# Antibody Fv designs against a DUF3263 domain-containing protein

The site on this Nocardioidaceae protein mixes acidic and basic side chains with exposed hydrophobic ones, spread over helices, loops and the N-terminal tail. A binder has to cover the greasy patches without stranding the polar groups beside them.

Target: MHGPEDQLSDLDREILAFEEDWVSHAGTKDEAVRARFDLTPTGYHQLLNRLIDLPAAEAHAPRLVRRLRRRRTARHEERSARRSATS

Starting Fv: VH: EVQLVESGGGVVQPGGSLRLSCVASGFTLSSYPMNWVRQAPGKGLEWVAFVGRGGKPKYYAESVRGRFTISRDDSKNTVFLQMDSLRPEDTAIYYCAKLSSKDLDNIGKQPFDHWGQGTLVTVSS VL: QSALTQPASVSGSPGQSITISCTGTTSLLGYALGISWYQQHPGKAPKAIIFDVSKRLSGISNRFSGSKFGNTASLTISGLQAEDEADYYCAAFFSLSYILFGGGTKVTVL

The two are predicted to dock like this:
């Protein structure tokens, strides 16, 4: 049995399932997160950002994890560009 | 004063069942997620189960998934652990534990700040 | 066997400083969201002493300090006293549903 980098927790699996199936039909994502997980947006994103860096997460849902990583990278680059533009 | 009092432990044969209770006082139980942590005799601590506010979500360690069910009745200030299909390796003192804050914005930065005295479960073969 | 390795025992004389290590397999602690430490006297429930790597809980002596470097977290007890004789456990939080405790360290005061 390996550690958490090689094995997903119950919550990890549920977060990946939620991200795979998420559709903006029933209110905001933040509201759906609160209803599903009883988490604030900050807590949820803390868990999600750590989760998508785990090798076990990529093994479990490779297309989803790569898509989520790309979205994170794009947001980071956009924020960096804004800070550079304001100097 | 925050207090957590476990009960319901005992001796049971393999394959048997027990239901543990944790009665809370000194804080608003319904505002906090709650946990069970166990300690086998002469061994270390093992996280067992989590229940969120309002009774959802519920999470379990792999070693107990499918056999244990955590629940809560906030009107009675009580958290439960239903243990089915018990095995000798489930022998432990079972603690009910509270995280220091009800806010889950900084996960992992909140210790288990209050523990009950524990209740002993012995699964003898 | 825990994925967090602690020495089975550490001893020191009164007034000395001791350090208890908590080392993850491979790069395990790089995935941890936080580290806490628990003291347990015989027959008693665990008591939290350190959280968020290095922060002391209210009422905990400044003789206790925590740190993390690379894949190892450490608890240091300075000015060792007889009442510090207890078992000590590290814990790493990876999620609300994935908390690992170290195997524990018995501290003996000589």
């Amino acid at each position: 049995m390996h550690g958490p980098e090689d094995q997903l927790s119950d919550l990890d699996r549920e977060i990946l399932a939620f991200e795979e199936d998420w559709v903006s039909h029933a209110g905001t994502k933040d509201e759906a997160v609160r209803a599903r997980f009883d988490l604030t947006p900050t807590g949820y994103h803390q868990l999600l950002n750590r989760l998508i860096d785990l090798p076990a997460a990529e093994a479990h849902a490779p297309r989803l994890v790569r898509r989520l990583r790309r979205r994170r990278t794009a947001r980071h680059e956009e924020r960096s560009a804004r800070r550079s533009a304001t100097s | 004063e925050v207090q957590l009092v476990e009960s319901g432990g005992g001796v049971v044969q393999p394959g048997g069942s027990l239901r543990l209770s944790c009665v809370a006082s000194g804080f608003t139980l319904s505002s906090y997620p709650m946990n069970w942590v166990r300690q086998a005799p002469g061994k270390g601590l093992e996280w067992v189960a989590f229940v969120g506010r309002g009774g959802k979500p519920k999470y379990y360690a792999e070693s107990v998934r499918g056999r244990f069910t955590i629940s809560r009745d906030d009107s009675k200030n009580t958290v439960f652990l239903q243990m089915d299909s018990l095995r000798p390796e489930d022998t432990a003192i079972y603690y009910c534990a509270k995280l220091s804050s009800k806010d889950l914005d900084n996960i992992g930065k909140q210790p288990f700040d209050h523990w009950g005295q524990g209740t002993l479960v012995t699964v003898s073969s | 066997q825990s994925a967090l390795t602690q020495p089975a025992s550490v001893s020191g004389s009164p007034g000395q400083s001791i350090t208890i290590s908590c080392t993850g397999t491979t790069s395990l602690l790089g995935y941890a969201l936080g580290i806490s430490w628990y003291q347990q006297h015989p027959g008693k429930a665990p008591k939290a002493i350190i959280f968020d790597v290095s922060k002391r809980l209210s009422g905990i002596s400044n003789r206790f300090s925590g740190s993390k470097f690379g894949n190892t977290a450490s608890l240091t007890i300075s000015g060792l006293q007889a009442e510090d004789e207890a078992d000590y456990y590290c814990a790493a939080f990876f999620s609300l549903s994935y908390i690992l405790f170290g195997g524990g360290t018995k501290v003996t005061v000589l």

All structures were computed, and changes in binding reflect how a structure predictor rated each interface, with nothing measured. H: and L: mark the binder's heavy and light chains, each numbered sequentially, and unprefixed residues belong to the target. A script chose the swaps and applied them to the template, the best design up to that point.

Design 1. L:Ser95Asn changed a CDR-L3 serine that hydrogen-bonded to Ser9. Predicted binding was stronger, and this became the template. The asparagine kept that bond, added one to Asp12 and packed against Leu11, probably because its longer amide could reach both polar partners.

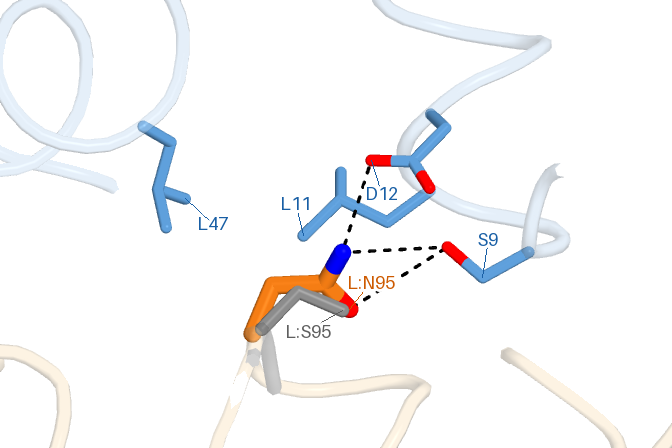
L:Ser95Asn beside Ser9, Leu11, Asp12 and Leu47, with the old side chain in gray, the new one in orange and target residues in blue. Dashes in these pictures mark polar contacts in a single prediction; some don't hold up in repeat predictions, and the text doesn't count them.

Design 2. H:Asp105Lys/L:Ser97Thr altered a CDR-H3 aspartate hydrogen-bonded to Thr40 and a CDR-L3 serine bonded to Ser9 and the Leu11 backbone. The pair was far inferior by the score and was dropped. The model found no reliable placement for the binder. Either the charge reversal or crowding by threonine's methyl group could have been responsible.

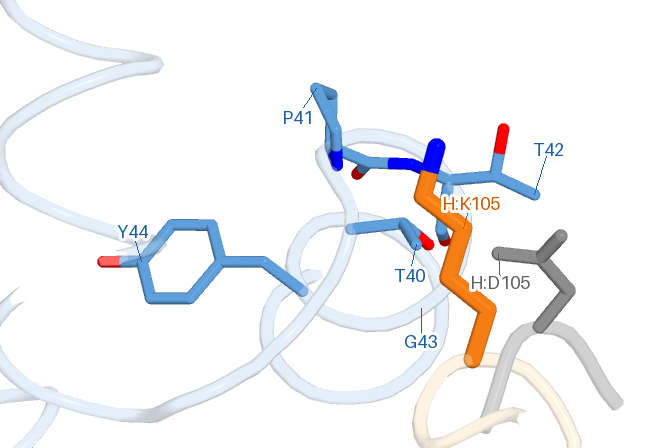
H:Asp105Lys, overlaid on the template's pose, near Thr40, Thr42 and Gly43.

Design 3. L:Tyr31Phe removed the hydroxyl from a CDR-L1 ring that lay against Pro4, Glu5, Leu54 and Pro55, while its backbone bonded to Arg50. Predicted binding was essentially unchanged, so the template stood. Phenylalanine kept those contacts and also packed on Arg50, suggesting that the hydroxyl contributed little.

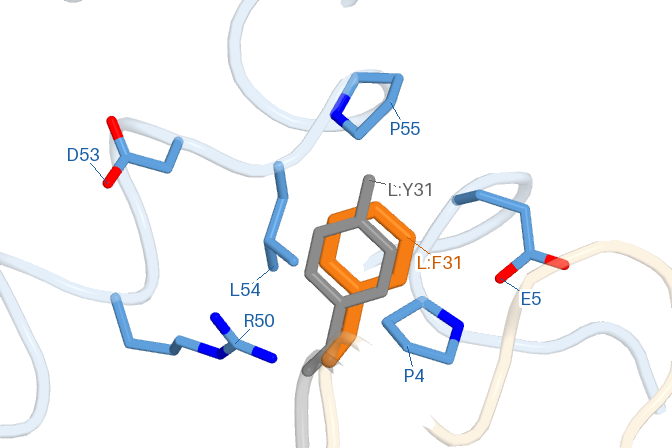
L:Tyr31Phe among Pro4, Glu5, Arg50, Leu54 and Pro55.

Design 4. H:Asp105Asn/L:Asn95Ser neutralized the aspartate at Thr40 and restored serine in place of the asparagine touching Ser9, Leu11 and Asp12. The modelled interaction got weaker, and neither swap was kept. H:Asn105 still bonded to Thr40 and also touched Thr42, but L:Ser95 reached only Ser9. Undoing design 1 may account for the loss, so the cost of removing the charge remained unclear.

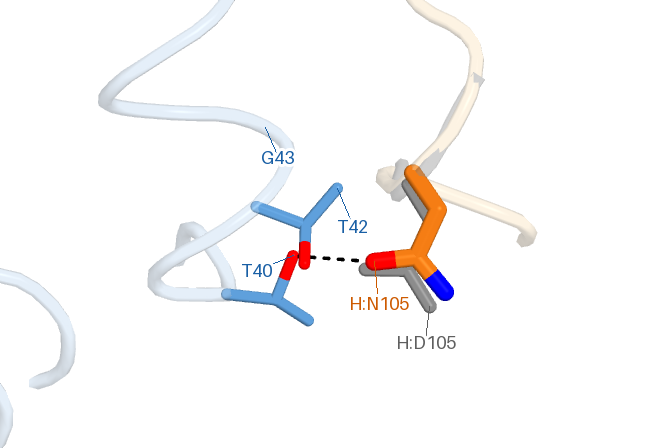
H:Asp105Asn next to Thr40, Thr42 and Gly43.

Design 5. L:Tyr31Val put a small branched side chain where the ring met Pro4, Glu5, Leu54 and Pro55. The swap was expected to reduce affinity and was set aside. Only the backbone bond to Arg50 survived at this position. Valine was apparently too short to span the tail and the Leu54–Pro55 patch.

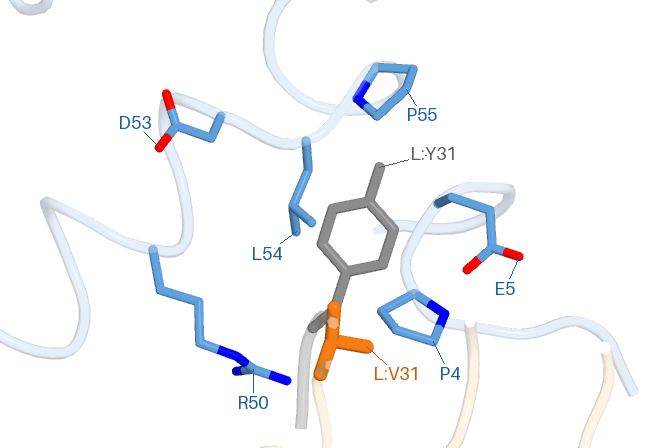
L:Tyr31Val with Pro4, Glu5, Arg50, Leu54 and Pro55.

Design 6. H:Pro57Ala/H:Tyr59Lys replaced CDR-H2 residues that rested on Phe37 and on Asp10 and Leu11, respectively. By the model, this design was much less likely to bind, and the template stayed. No dependable pose emerged. Losing both rings may have stripped too much packing from the loop, though the blame could not be divided.

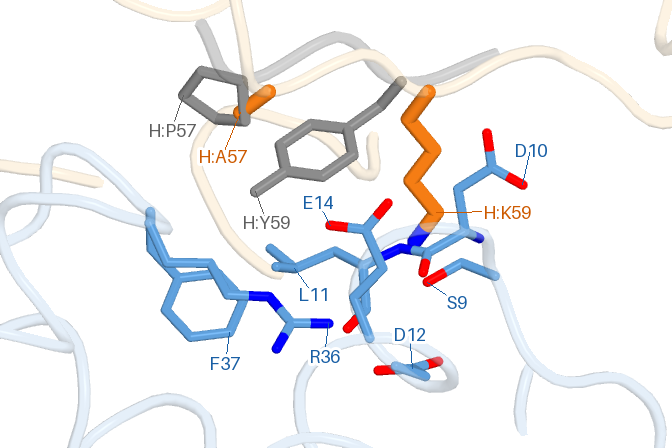
H:Pro57Ala/H:Tyr59Lys, overlaid on the template's pose, near Asp10, Leu11, Glu14 and Phe37.

Design 7. H:Asn106Ile changed a CDR-H3 residue that only grazed Gln46. The design came out level by the score and was not adopted. Isoleucine made equally little contact, so polarity here seemed to matter little.

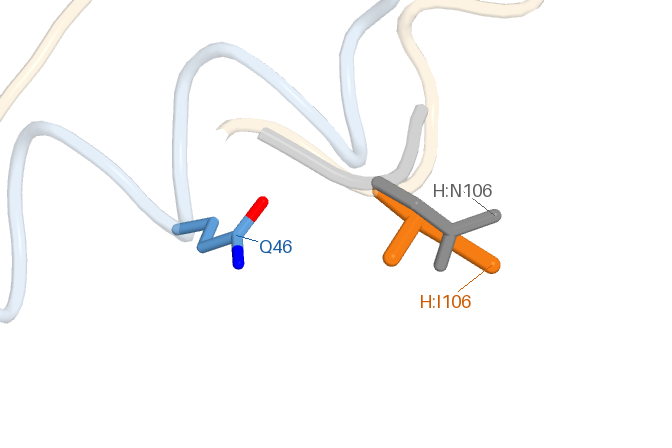
H:Asn106Ile near Gln46.

Design 8. H:Gly52Ala/L:Ser27Lys enlarged a CDR-H2 glycine at the fringe of Asp38 and a CDR-L1 serine with no persistent target contact. The modelled interaction got stronger, and both swaps entered the template. The alanine packed on Asp38, while the lysine brushed Glu5. A filled gap or attraction to the acidic tail could explain the gain, but neither swap was tested alone.

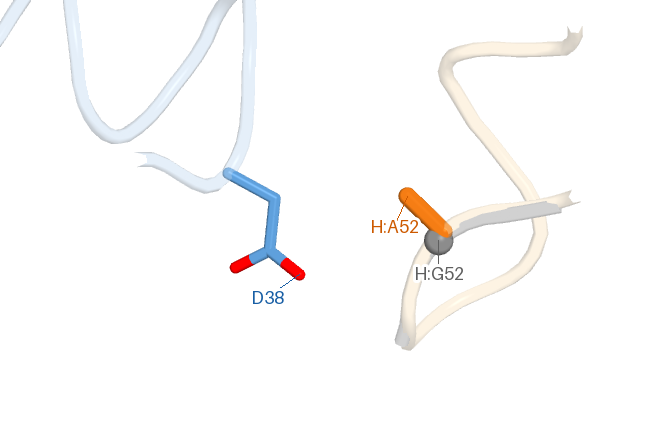
H:Gly52Ala beside Asp38.

Design 9. L:Tyr98Thr shortened a CDR-L3 residue that packed on Gly3, Pro4 and Ser9 and hydrogen-bonded to the Gly3 backbone. Predicted binding was weaker, so the tyrosine stayed. Threonine touched Pro4 and bonded to Ser9 but lost Gly3. Holding the tail probably required the tyrosine's reach and broad face.

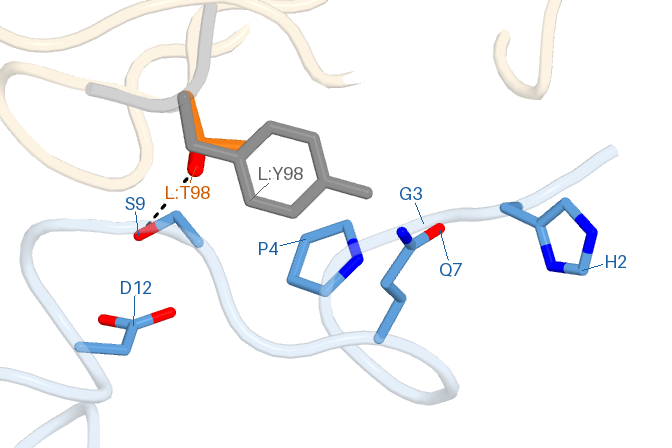
L:Tyr98Thr along Gly3, Pro4, Gln7 and Ser9.

Design 10. H:Asp105Ala removed the carboxylate from the residue that bonded to Thr40 and packed on Thr40 and Thr42. The result was inferior by the score and was discarded. Alanine retained only Thr42, suggesting that this position needed a side chain large or polar enough to engage Thr40.

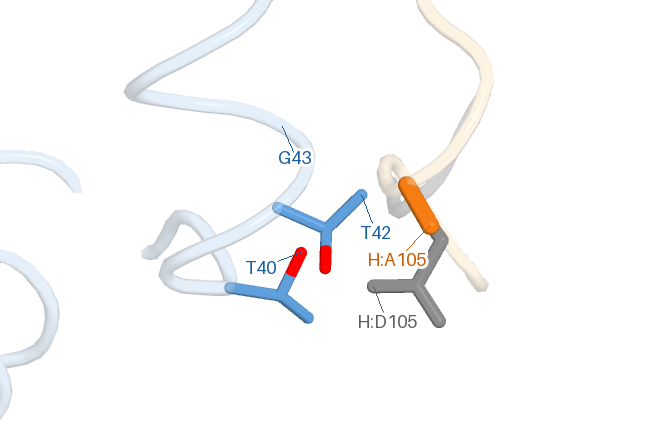
H:Asp105Ala facing Thr40, Thr42 and Gly43.

Design 11. L:Leu96Ile moved the branch point of a CDR-L3 side chain in marginal contact with Leu11 and Leu39. This was expected to enhance affinity, and it became the template. Isoleucine settled against Leu11, plausibly a better hydrophobic fit. Wider shifts may also have mattered: H:Tyr59 gained a hydrogen bond to Glu14 and CDR-L1 gained bonds to Glu5, while CDR-H3 lost packing on Leu39 and Thr40.

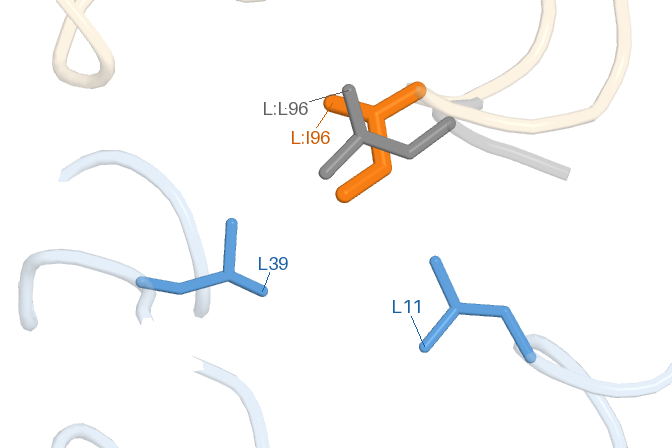
L:Leu96Ile near Leu11 and Leu39.

Design 12. L:Leu100Thr put a smaller, polar residue at a CDR-L3 position that skimmed His2, Gly3 and Pro4. Predicted binding was far weaker, and the swap was rejected. Threonine made no lasting target contact, and H:Ala52 and H:Arg53 lost their packing on Asp38. The leucine's slight contacts did not explain so large a drop, but it may have supported the loop's shape.

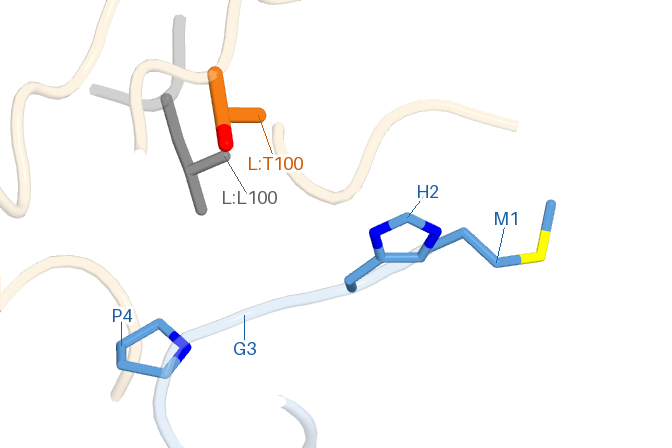
L:Leu100Thr near Met1, His2, Gly3 and Pro4.

Design 13. H:Asp105Glu lengthened the acid that bonded to Thr40 and lay against Thr42. Expected affinity hardly moved, and the template was retained. Glutamate packed on both threonines without the hydrogen bond. That bond thus appeared dispensable when the charge and contact with Thr40 were preserved.

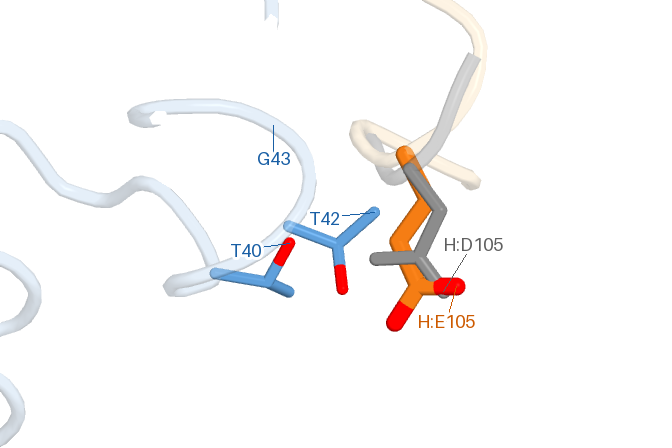
H:Asp105Glu alongside Thr40, Thr42 and Gly43.

Design 14. L:Tyr31Gln substituted a flexible amide for the ring, which by then lay on Glu5, Arg50, Leu54 and Pro55. The modelled interaction got much weaker, so the tyrosine remained. Glutamine bonded to Glu5 and, through its backbone, to Arg50, but left Leu54 and Pro55. CDR-H2 also lost contacts with Asp38 and Glu14. As with valine, the missing aromatic surface was the likely cause.

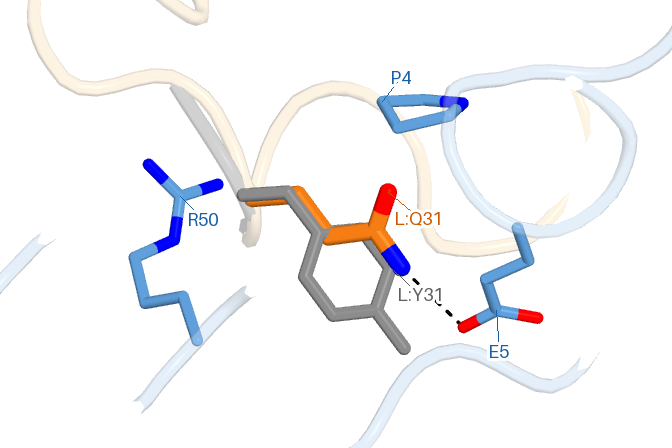
L:Tyr31Gln, with the template overlaid on the variant's pose, near Pro4, Glu5 and Arg50.

Design 15. H:Tyr59His placed a smaller ring where tyrosine packed on Asp10 and Leu11 and bonded to Glu14. The model rated it about as likely to bind as the template, which was kept. Histidine preserved the packing without the Glu14 bond, implying that ring contact mattered more.

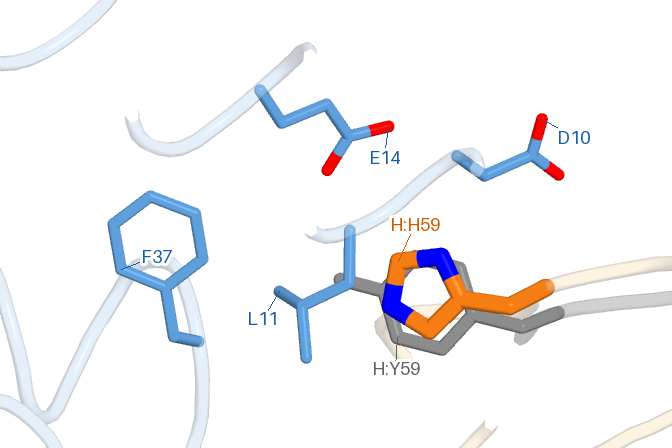
H:Tyr59His with Asp10, Leu11, Glu14 and Phe37.

Design 16. H:Pro57Ala/L:Leu28Phe changed the proline on Phe37 and a CDR-L1 leucine that packed on Pro4 and bonded to Glu5 through its backbone. The pair was expected to reduce affinity sharply and was not carried forward. Alanine scarcely reached Arg36 and Phe37, while phenylalanine covered Gly3 and Pro4 but lost the Glu5 bond. CDR-H3 backbone bonds to Thr40 and Gln46 also disappeared. Since design 6 shared H:Pro57Ala, losing the proline was a plausible cause, though it was never isolated.

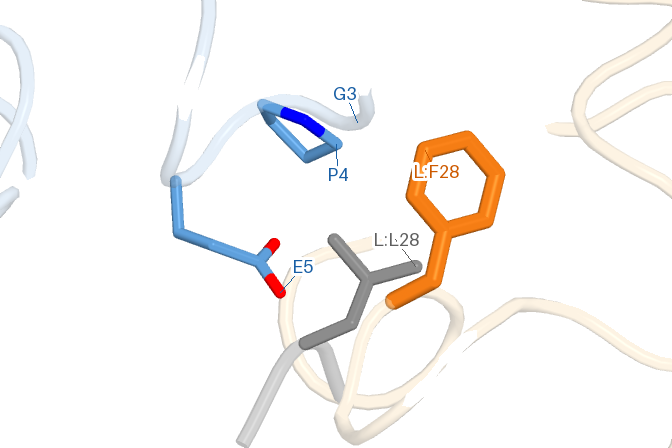
L:Leu28Phe beside Gly3, Pro4 and Glu5.

The best overall was design 11, carrying H:Gly52Ala/L:Ser27Lys/L:Ser95Asn/L:Leu96Ile. Its predicted binding was far stronger than that of the starting Fv, although confidence in the modelled interface was only moderate.

Final Fv: VH: EVQLVESGGGVVQPGGSLRLSCVASGFTLSSYPMNWVRQAPGKGLEWVAFVARGGKPKYYAESVRGRFTISRDDSKNTVFLQMDSLRPEDTAIYYCAKLSSKDLDNIGKQPFDHWGQGTLVTVSS VL: QSALTQPASVSGSPGQSITISCTGTTKLLGYALGISWYQQHPGKAPKAIIFDVSKRLSGISNRFSGSKFGNTASLTISGLQAEDEADYYCAAFFNISYILFGGGTKVTVL

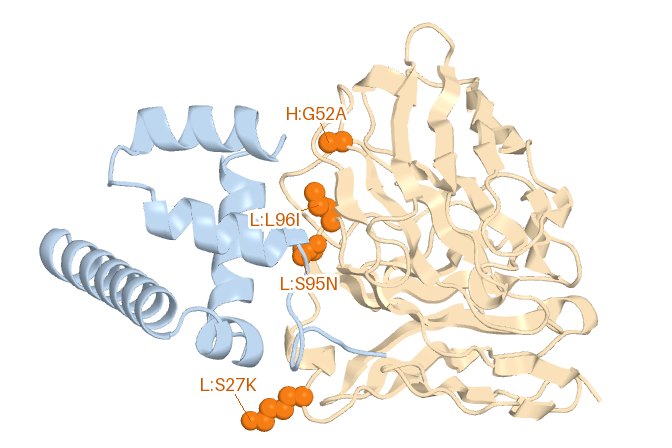
The final complex, with the target in pale blue, the binder in pale orange and side chains that differ from the start as orange spheres.

For this target, the predictions favored close packing around Leu11, with isoleucine at L:96 and an asparagine at L:95 bridging Ser9 and Asp12. They favored an aromatic ring at L:31 over Leu54 and Pro55, tyrosine at L:98 along the tail, tyrosine or histidine at H:59, and either acid at H:105 beside Thr40. H:Ala52 and L:Lys27 were supported only as a pair. H:Arg53 and H:Arg65 formed salt bridges to Asp38 and Asp10, and H:Ile107 covered Gly43, Gln46 and Leu47, but these positions were never varied.

The model disfavored non-aromatic replacements at L:31 and L:98, alanine at H:105 and threonine at L:100, even though L:Leu100 hardly met the target. Losing H:Pro57 and placing lysine at H:59 or H:105 also looked risky, on the weaker evidence of paired swaps.